The target is a ricin-type beta-trefoil lectin domain protein from Streptomyces. The site is a patch of loops, with a little adjoining strand, rich in aromatic side chains.

Target sequence: MKRPTARKAATRFTAMAAASLSVLAFASPASAGVTTVQPRSVTYYQFKNFYTGKCLDAGGQANGSAVQQYTCTGTVNQQWALRATGSGYFQLVVASSGRCMEVVNSAQSNNAVVQIADCNSGYNQQWTTQTSTHAGWPRLATRHSGKCLQPLNENTGDRIQQVQFDCYTAWSQEWNQS

Starting design, a helical minibinder of 71 residues: MSLYEELKMQSERLVKNKKLAKHFLKRVKEGFGEELAKRLKEVEKELEEMKDFDREEFIEKFLKVVKEFEQ

Structure prediction before any mutation:
Amino acid sequence: MKRPTARKAATRFTAMAAASLSVLAFASPASAGVTTVQPRSVTYYQFKNFYTGKCLDAGGQANGSAVQQYTCTGTVNQQWALRATGSGYFQLVVASSGRCMEVVNSAQSNNAVVQIADCNSGYNQQWTTQTSTHAGWPRLATRHSGKCLQPLNENTGDRIQQVQFDCYTAWSQEWNQS
Amino acid sequence: MSLYEELKMQSERLVKNKKLAKHFLKRVKEGFGEELAKRLKEVEKELEEMKDFDREEFIEKFLKVVKEFEQ
Repeated sequence: MKRPTARKAATRFTAMAAASLSVLAFASPASAGVTTVQPRSVTYYQFKNFYTGKCLDAGGQANGSAVQQYTCTGTVNQQWALRATGSGYFQLVVASSGRCMEVVNSAQSNNAVVQIADCNSGYNQQWTTQTSTHAGWPRLATRHSGKCLQPLNENTGDRIQQVQFDCYTAWSQEWNQS
Repeated sequence: MSLYEELKMQSERLVKNKKLAKHFLKRVKEGFGEELAKRLKEVEKELEEMKDFDREEFIEKFLKVVKEFEQ
């Protein structure tokens, strides 16, 4: 008994443009009607310093990369989302890596380094606003220490390391979210 | 806190040399309204023309303008 008509199968392979069916099945209107589903948008903000005029900037993407200031560029490493953690606190999540702003090792001292790190429940990754003398320019305080974000020694340059420092009336501790 | 008290405190903290005095003036001109910015133009000119930066002279001249502006 000889072969089936492999040529029939060949001719059917065009009708079996099942590739086209799989395309249709994949794009099934219900799935692409998923296109009517509004994905939850995440709003990102820049944070500009009142004194230095620079923006909060993740110096790299890796866990442990510095949080620094830099000329405002609008790039994703200068874009931060506020993710509520409850009790008036939030995480600052950088768009470039999805990592969280934190004070290294939950340090309590002035000038402790601020970095990005894998997000966790630590209070050293939770921030809140404090009213300053300039409306729209709150200070940013950490939950674990109560200290405020500022550039190291109030330096004005690019790539200046950000640190925590005792909260006080200082222009360098005032940040605009826009 | 009054504008004078704020600017006195910040100038005494932030103005350490001529470069920082220029930066400080720029931030005040940008952040505290056009009328104060106009009045500070003479202070800015005098700062540019200082042969040797005199921090105390700069701050004194700056605060004089702020005081007069508040009146």

All structures and outcomes here were computed, and none was measured in an assay.

At the start, the binder's first helix lay against the target's Tyr168 to Trp171 loop, and its second helix against the target's Phe50, Tyr51 and Trp171. Each mutant was made from, and compared with, the best design so far, which I call the reference.

The first mutant had methionine in place of both Arg13 and Leu14, on helix 1. The arginine had made a salt bridge to the target's Glu154 and a hydrogen bond to Tyr168, while the leucine had rested on Tyr51 and Trp171. With both methionines present, the binder was predicted to bind far worse. No reliable pose emerged, and the two effects could not be separated.

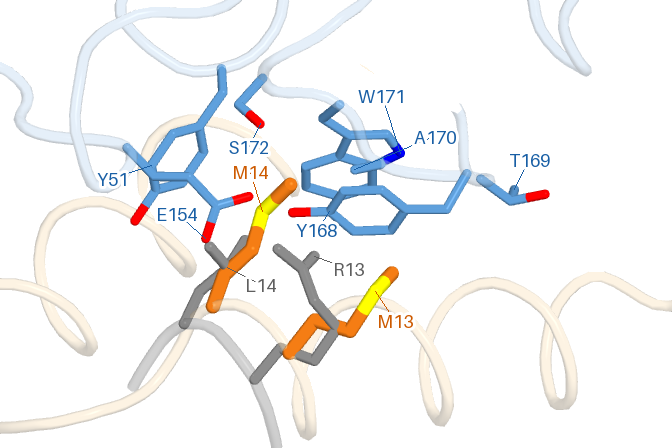
Methionine in place of Arg13 and Leu14 near target Tyr51, Glu154, Tyr168 and Trp171, with old side chains gray, new ones orange and target residues blue. Dashes in these pictures mark polar contacts in a single prediction; the text goes by what most predictions agree on, which may be fewer bonds.

Next came glycine in place of Met9, which had touched the target's Thr169, and histidine in place of Leu14. This mutant was dropped, its predicted binding far weaker. His14 still met Tyr51 but not Trp171, Gly9 held no lasting contact, and the binder's Gln10 lost its hydrogen bond to the Thr169 backbone. Glycine may have loosened the helix, and histidine may have fitted poorly.

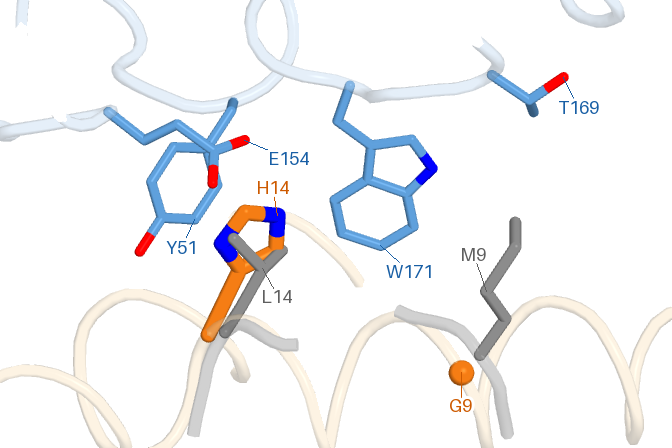
Glycine in place of Met9 and histidine in place of Leu14, near target Tyr51, Thr169 and Trp171.

On helix 2, glutamate went in place of Leu20, which had only grazed the target's Tyr51 and Thr156. Predicted affinity rose, and this became the reference. Glu20 formed a hydrogen bond to Tyr51, so a polar group probably suited this edge better. Elsewhere, the binder's Arg13 gained contact with the target's Ala170, and its Phe32 left His134.

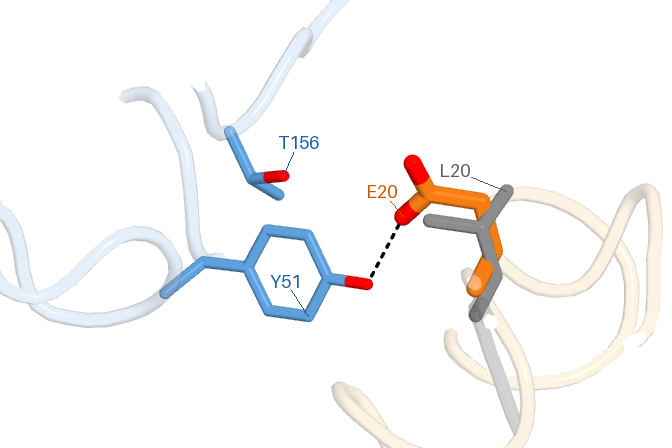
Glutamate in place of Leu20, beside target Tyr51 and Thr156.

Isoleucine was then tried in place of Leu14, which now lay against the target's Tyr51 and Glu154. The calculation pointed to a large loss of affinity. Ile14 kept only Tyr51, suggesting that side-chain shape mattered beyond hydrophobicity.

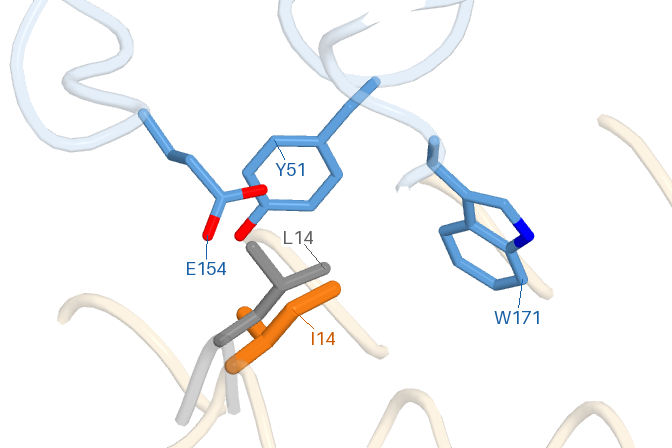
Isoleucine in place of Leu14, near target Tyr51, Glu154 and Trp171.

Glutamate in place of Leu14 altered the same contact with the target's Tyr51 and Glu154. The change seemed to hurt predicted binding badly. The binder could not be placed with confidence, though repulsion from Glu154 is a reasonable guess at the cause.

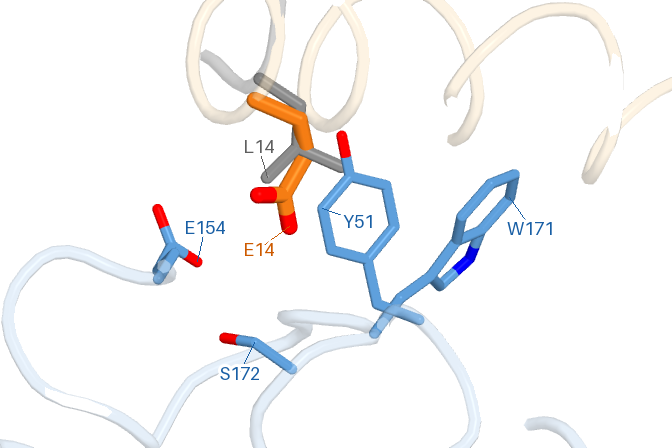
Glutamate in place of Leu14, near target Tyr51, Glu154 and Trp171.

On helix 3, glutamate went in place of Lys38, which had no stable contact with the target. With this mutation, the binder was expected to bind about as well, and the reference stood. Glu38 made no lasting contact either, which probably explains the tolerance, although the binder's Phe32 slipped off the target's Phe50.

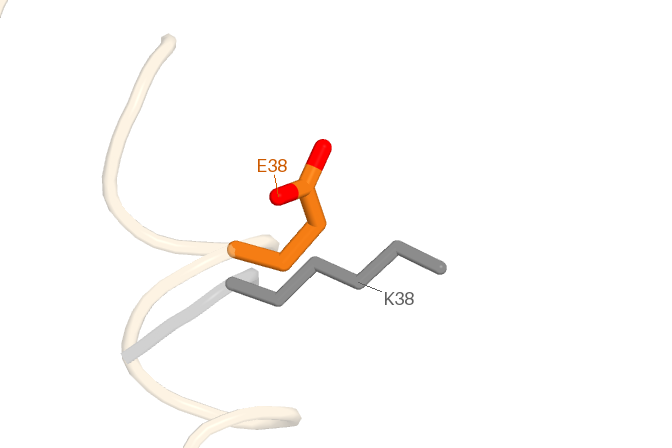
Glutamate in place of Lys38, with no target residue near enough to draw.

The next mutant had asparagine in place of Gln10, a helix 1 residue that had lain against the target's Trp171 and hydrogen-bonded to the backbone of Thr169 and Trp171. It was discarded, with far poorer computed binding. Asn10 kept the Trp171 interactions but lost the Thr169 bond, and the binder's Met1 replaced Met9 against that threonine. One methylene shorter, asparagine apparently could not span both backbone sites.

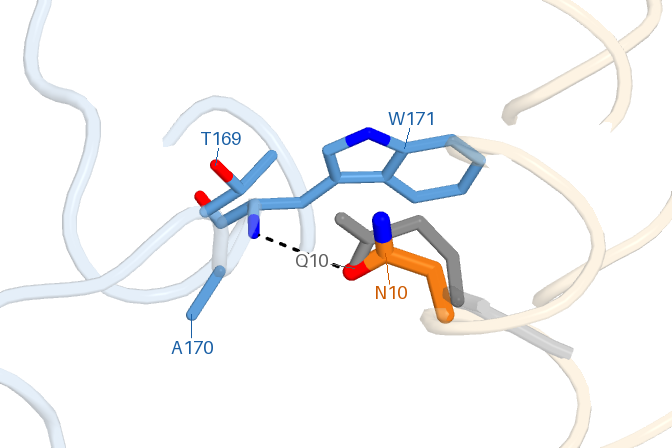
Asparagine in place of Gln10, beside target Thr169, Ala170 and Trp171.

A helical turn earlier, arginine went in place of Leu7, which had leaned on the target's Trp171. Modelled affinity fell steeply. There was no trustworthy pose to inspect, but a long, charged side chain may have been hard to accommodate beside the indole.

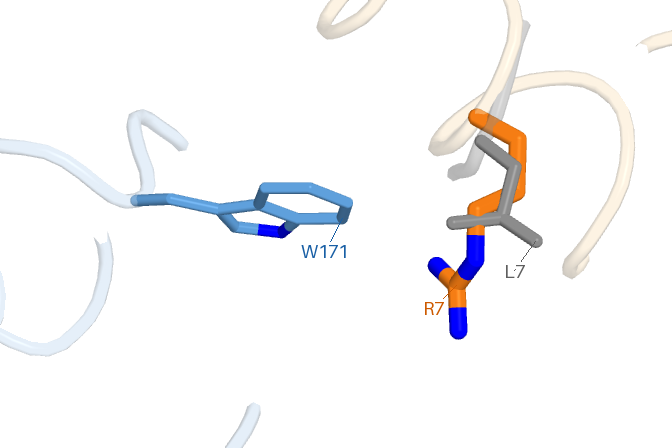
Arginine in place of Leu7, beside target Trp171.

Isoleucine in place of Glu6 was paired with valine in place of Arg27. The glutamate had hydrogen-bonded to the target's His134 and Trp171; the arginine, on helix 2, had covered Phe50 and Tyr51 and bonded to the Phe50 backbone. The prediction signalled a large affinity loss. Ile6 merely brushed Trp171, and Val27 sat against Tyr51 and Trp171. Neither side chain can form hydrogen bonds, and either loss could have been responsible.

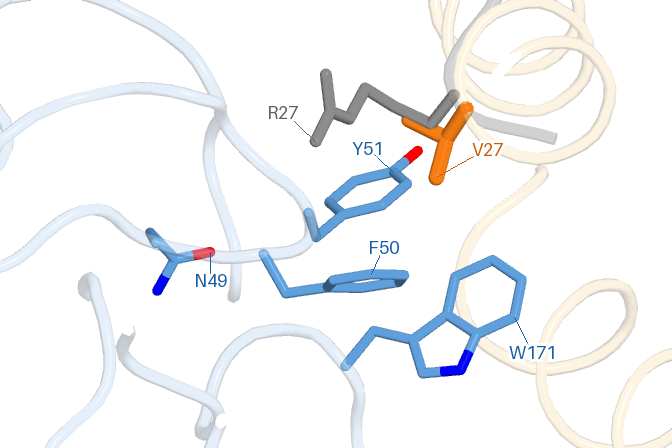
Valine in place of Arg27, near target Asn49, Phe50, Tyr51 and Trp171.

Then came methionine in place of Lys29 and leucine in place of Gly31, two helix 2 positions without persistent target contacts. The pair appeared to help predicted binding, and both joined Glu20 in the reference. Leu31 settled on the target's Phe50, while Met29 stayed out of the interface. The binder's Phe24 also reached Tyr51, and its Arg27 bonded to the Asn49 backbone. Covering Phe50 is an attractive explanation, but neither mutation was tested alone.

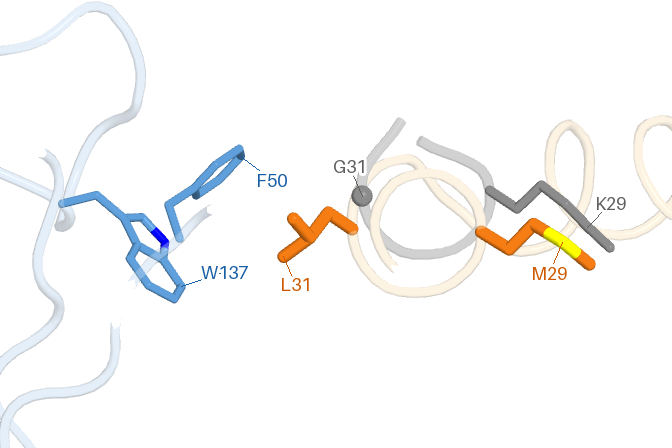
Methionine in place of Lys29 and leucine in place of Gly31, with target Phe50 and Trp137.

Alanine in place of Leu7, the neighbour of the target's Trp171, came with asparagine in place of Glu20, which by now only skimmed Tyr51. With both present, the binder was predicted to bind better, and this became the reference. Ala7 had no steady contact and Asn20 hardly met Tyr51, so their own contacts do not explain the gain. Helix 1 may have seated better, since its Gln10 gained contact with Ala170 and a bond to the Trp171 backbone, and its Arg13 packed against Glu154.

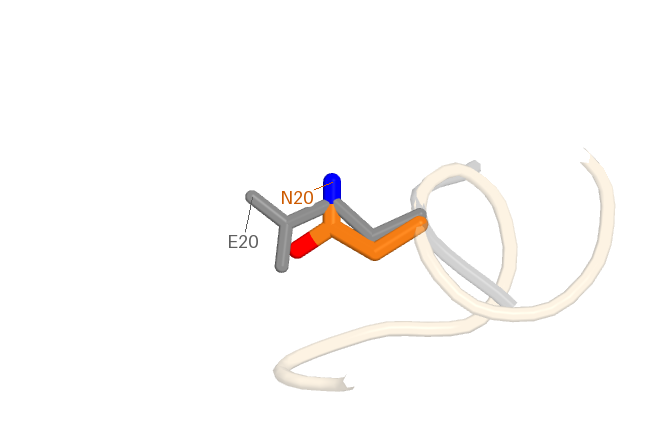
Asparagine in place of Glu20, with no target residue close enough to show.

The following mutant had phenylalanine in place of Met9, which had touched the target's Thr169, and alanine in place of Leu31, which now covered Phe50 and Trp137. It was set aside for weaker predicted binding. Phe9 moved to Tyr168, Ala31 kept only Phe50, and the binder's Gln10, Arg13 and Arg27 each lost an interaction. Either a disturbed helix 1 or thinner hydrophobic cover could account for this.

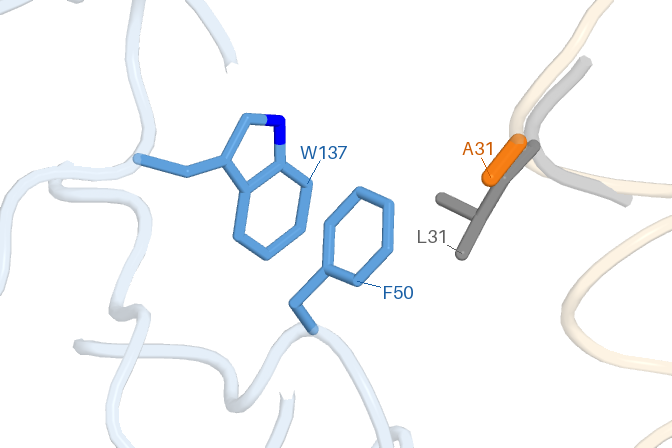
Alanine in place of Leu31, beside target Phe50 and Trp137.

Valine in place of Leu14 was combined with lysine in place of Arg27. The leucine had touched the target's Tyr51 and Glu154, and the arginine had bonded to the backbone of Asn49, Phe50 and Tyr51. Computed affinity dropped sharply. Val14 kept both neighbours, but Lys27 only rested on Tyr51, and the binder's Gln10 lost its hold on Thr169 and Ala170. Lysine probably could not reproduce the spread of bonds from a guanidinium group, though valine may also have contributed.

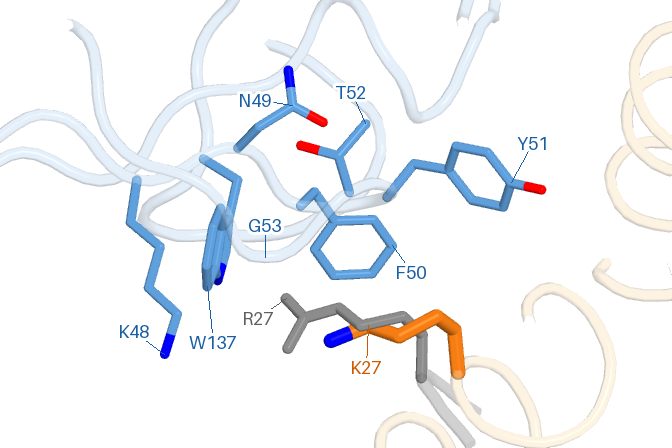
Lysine in place of Arg27, near target Asn49, Phe50, Tyr51 and Gly53.

Alanine was then tried alone in place of Leu14, again beside the target's Tyr51 and Glu154. The model indicated a large loss of affinity. Ala14 retained only Tyr51 and presumably left space that leucine had filled.

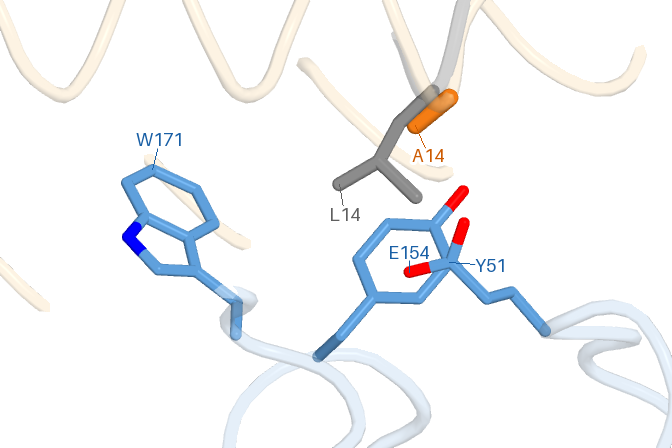
Alanine in place of Leu14, near target Tyr51, Glu154 and Trp171.

Lysine in place of the backbone-binding Arg27 returned with histidine in place of Phe24, which had lain against the target's Tyr51 and Trp171. The combination seemed to do great harm to predicted binding. His24 kept both contacts and added a hydrogen bond to Tyr51, but Lys27 again made no backbone bonds. That repeated loss suggests the arginine mattered, although it was never mutated alone.

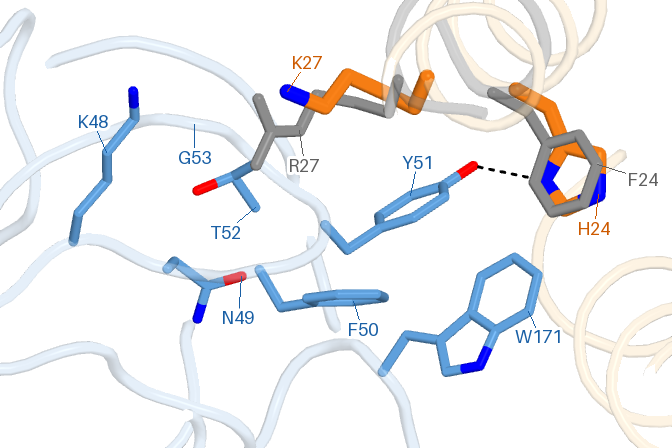
Histidine in place of Phe24 and lysine in place of Arg27, near target Asn49, Phe50, Tyr51 and Trp171.

Phenylalanine in place of His23 came with glutamate in place of the binder's Asp52, a loop residue outside the interface. The histidine, on helix 2, had touched the target's Tyr51, Thr52 and Thr156 and bonded to the Tyr51 backbone. With these mutations, predicted binding was about the same, and neither was kept. Phe23 had the same neighbours without the bond, and the binder's Arg27 let go of the target's Asn49 and Gly53. Ring packing may be the main requirement at position 23.

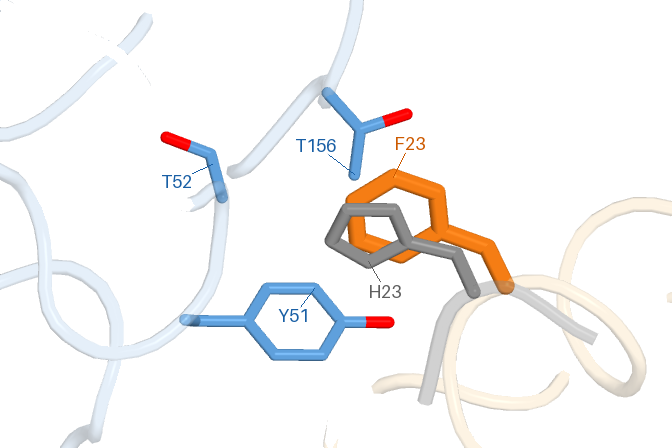
Phenylalanine in place of His23, beside target Tyr51, Thr52 and Thr156.

Tyrosine went in place of Arg13, which had paired with the target's Glu154, hydrogen-bonded to Tyr168 and touched Ala170. The mutant was rejected, its modelled binding far weaker. Tyr13 kept only packing against Tyr168, and a neutral ring probably could not compensate for the lost salt bridge and hydrogen bond.

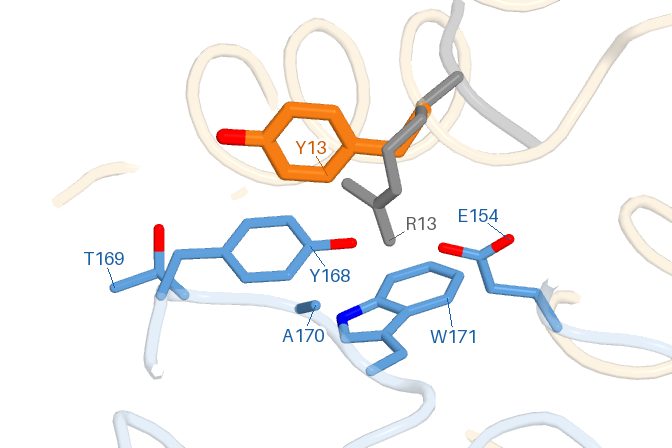
Tyrosine in place of Arg13, near target Glu154, Tyr168 and Ala170.

The best design carried alanine in place of Leu7, asparagine in place of Leu20, methionine in place of Lys29 and leucine in place of Gly31. It was predicted to bind far better than the start, with a confidently modelled interface.

Final sequence: MSLYEEAKMQSERLVKNKKNAKHFLKRVMELFGEELAKRLKEVEKELEEMKDFDREEFIEKFLKVVKEFEQ

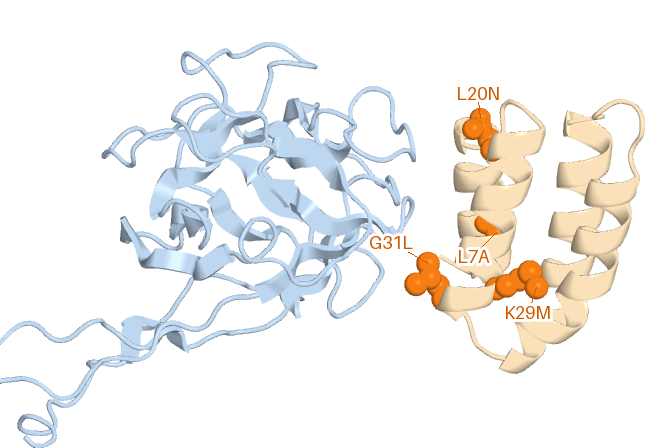
The final complex, with the target pale blue, the binder pale orange and side chains that differ from the start as orange spheres.

The predictions favor a binder that covers the target's Phe50, Tyr51 and Trp171 while hydrogen-bonding to the nearby backbone. On helix 1, that means glutamine at 10 to reach the target's Thr169 and Trp171, arginine at 13 for Glu154 and Tyr168, and leucine at 14 against Tyr51. On helix 2, they favor a ring at 23 and, on evidence from paired mutations, phenylalanine at 24, arginine at 27 for the target's Asn49 to Tyr51 backbone, and leucine at 31 over Phe50 and Trp137. Glutamate at 6 and alanine at 7 carry the same caveat, and position 20 appears to prefer a polar residue. The predictions argue against any of the tested replacements for Leu14, even isoleucine, against arginine at 7, and against trading the long polar side chains at 6, 10, 13 and 27 for ones that cannot make the same bonds.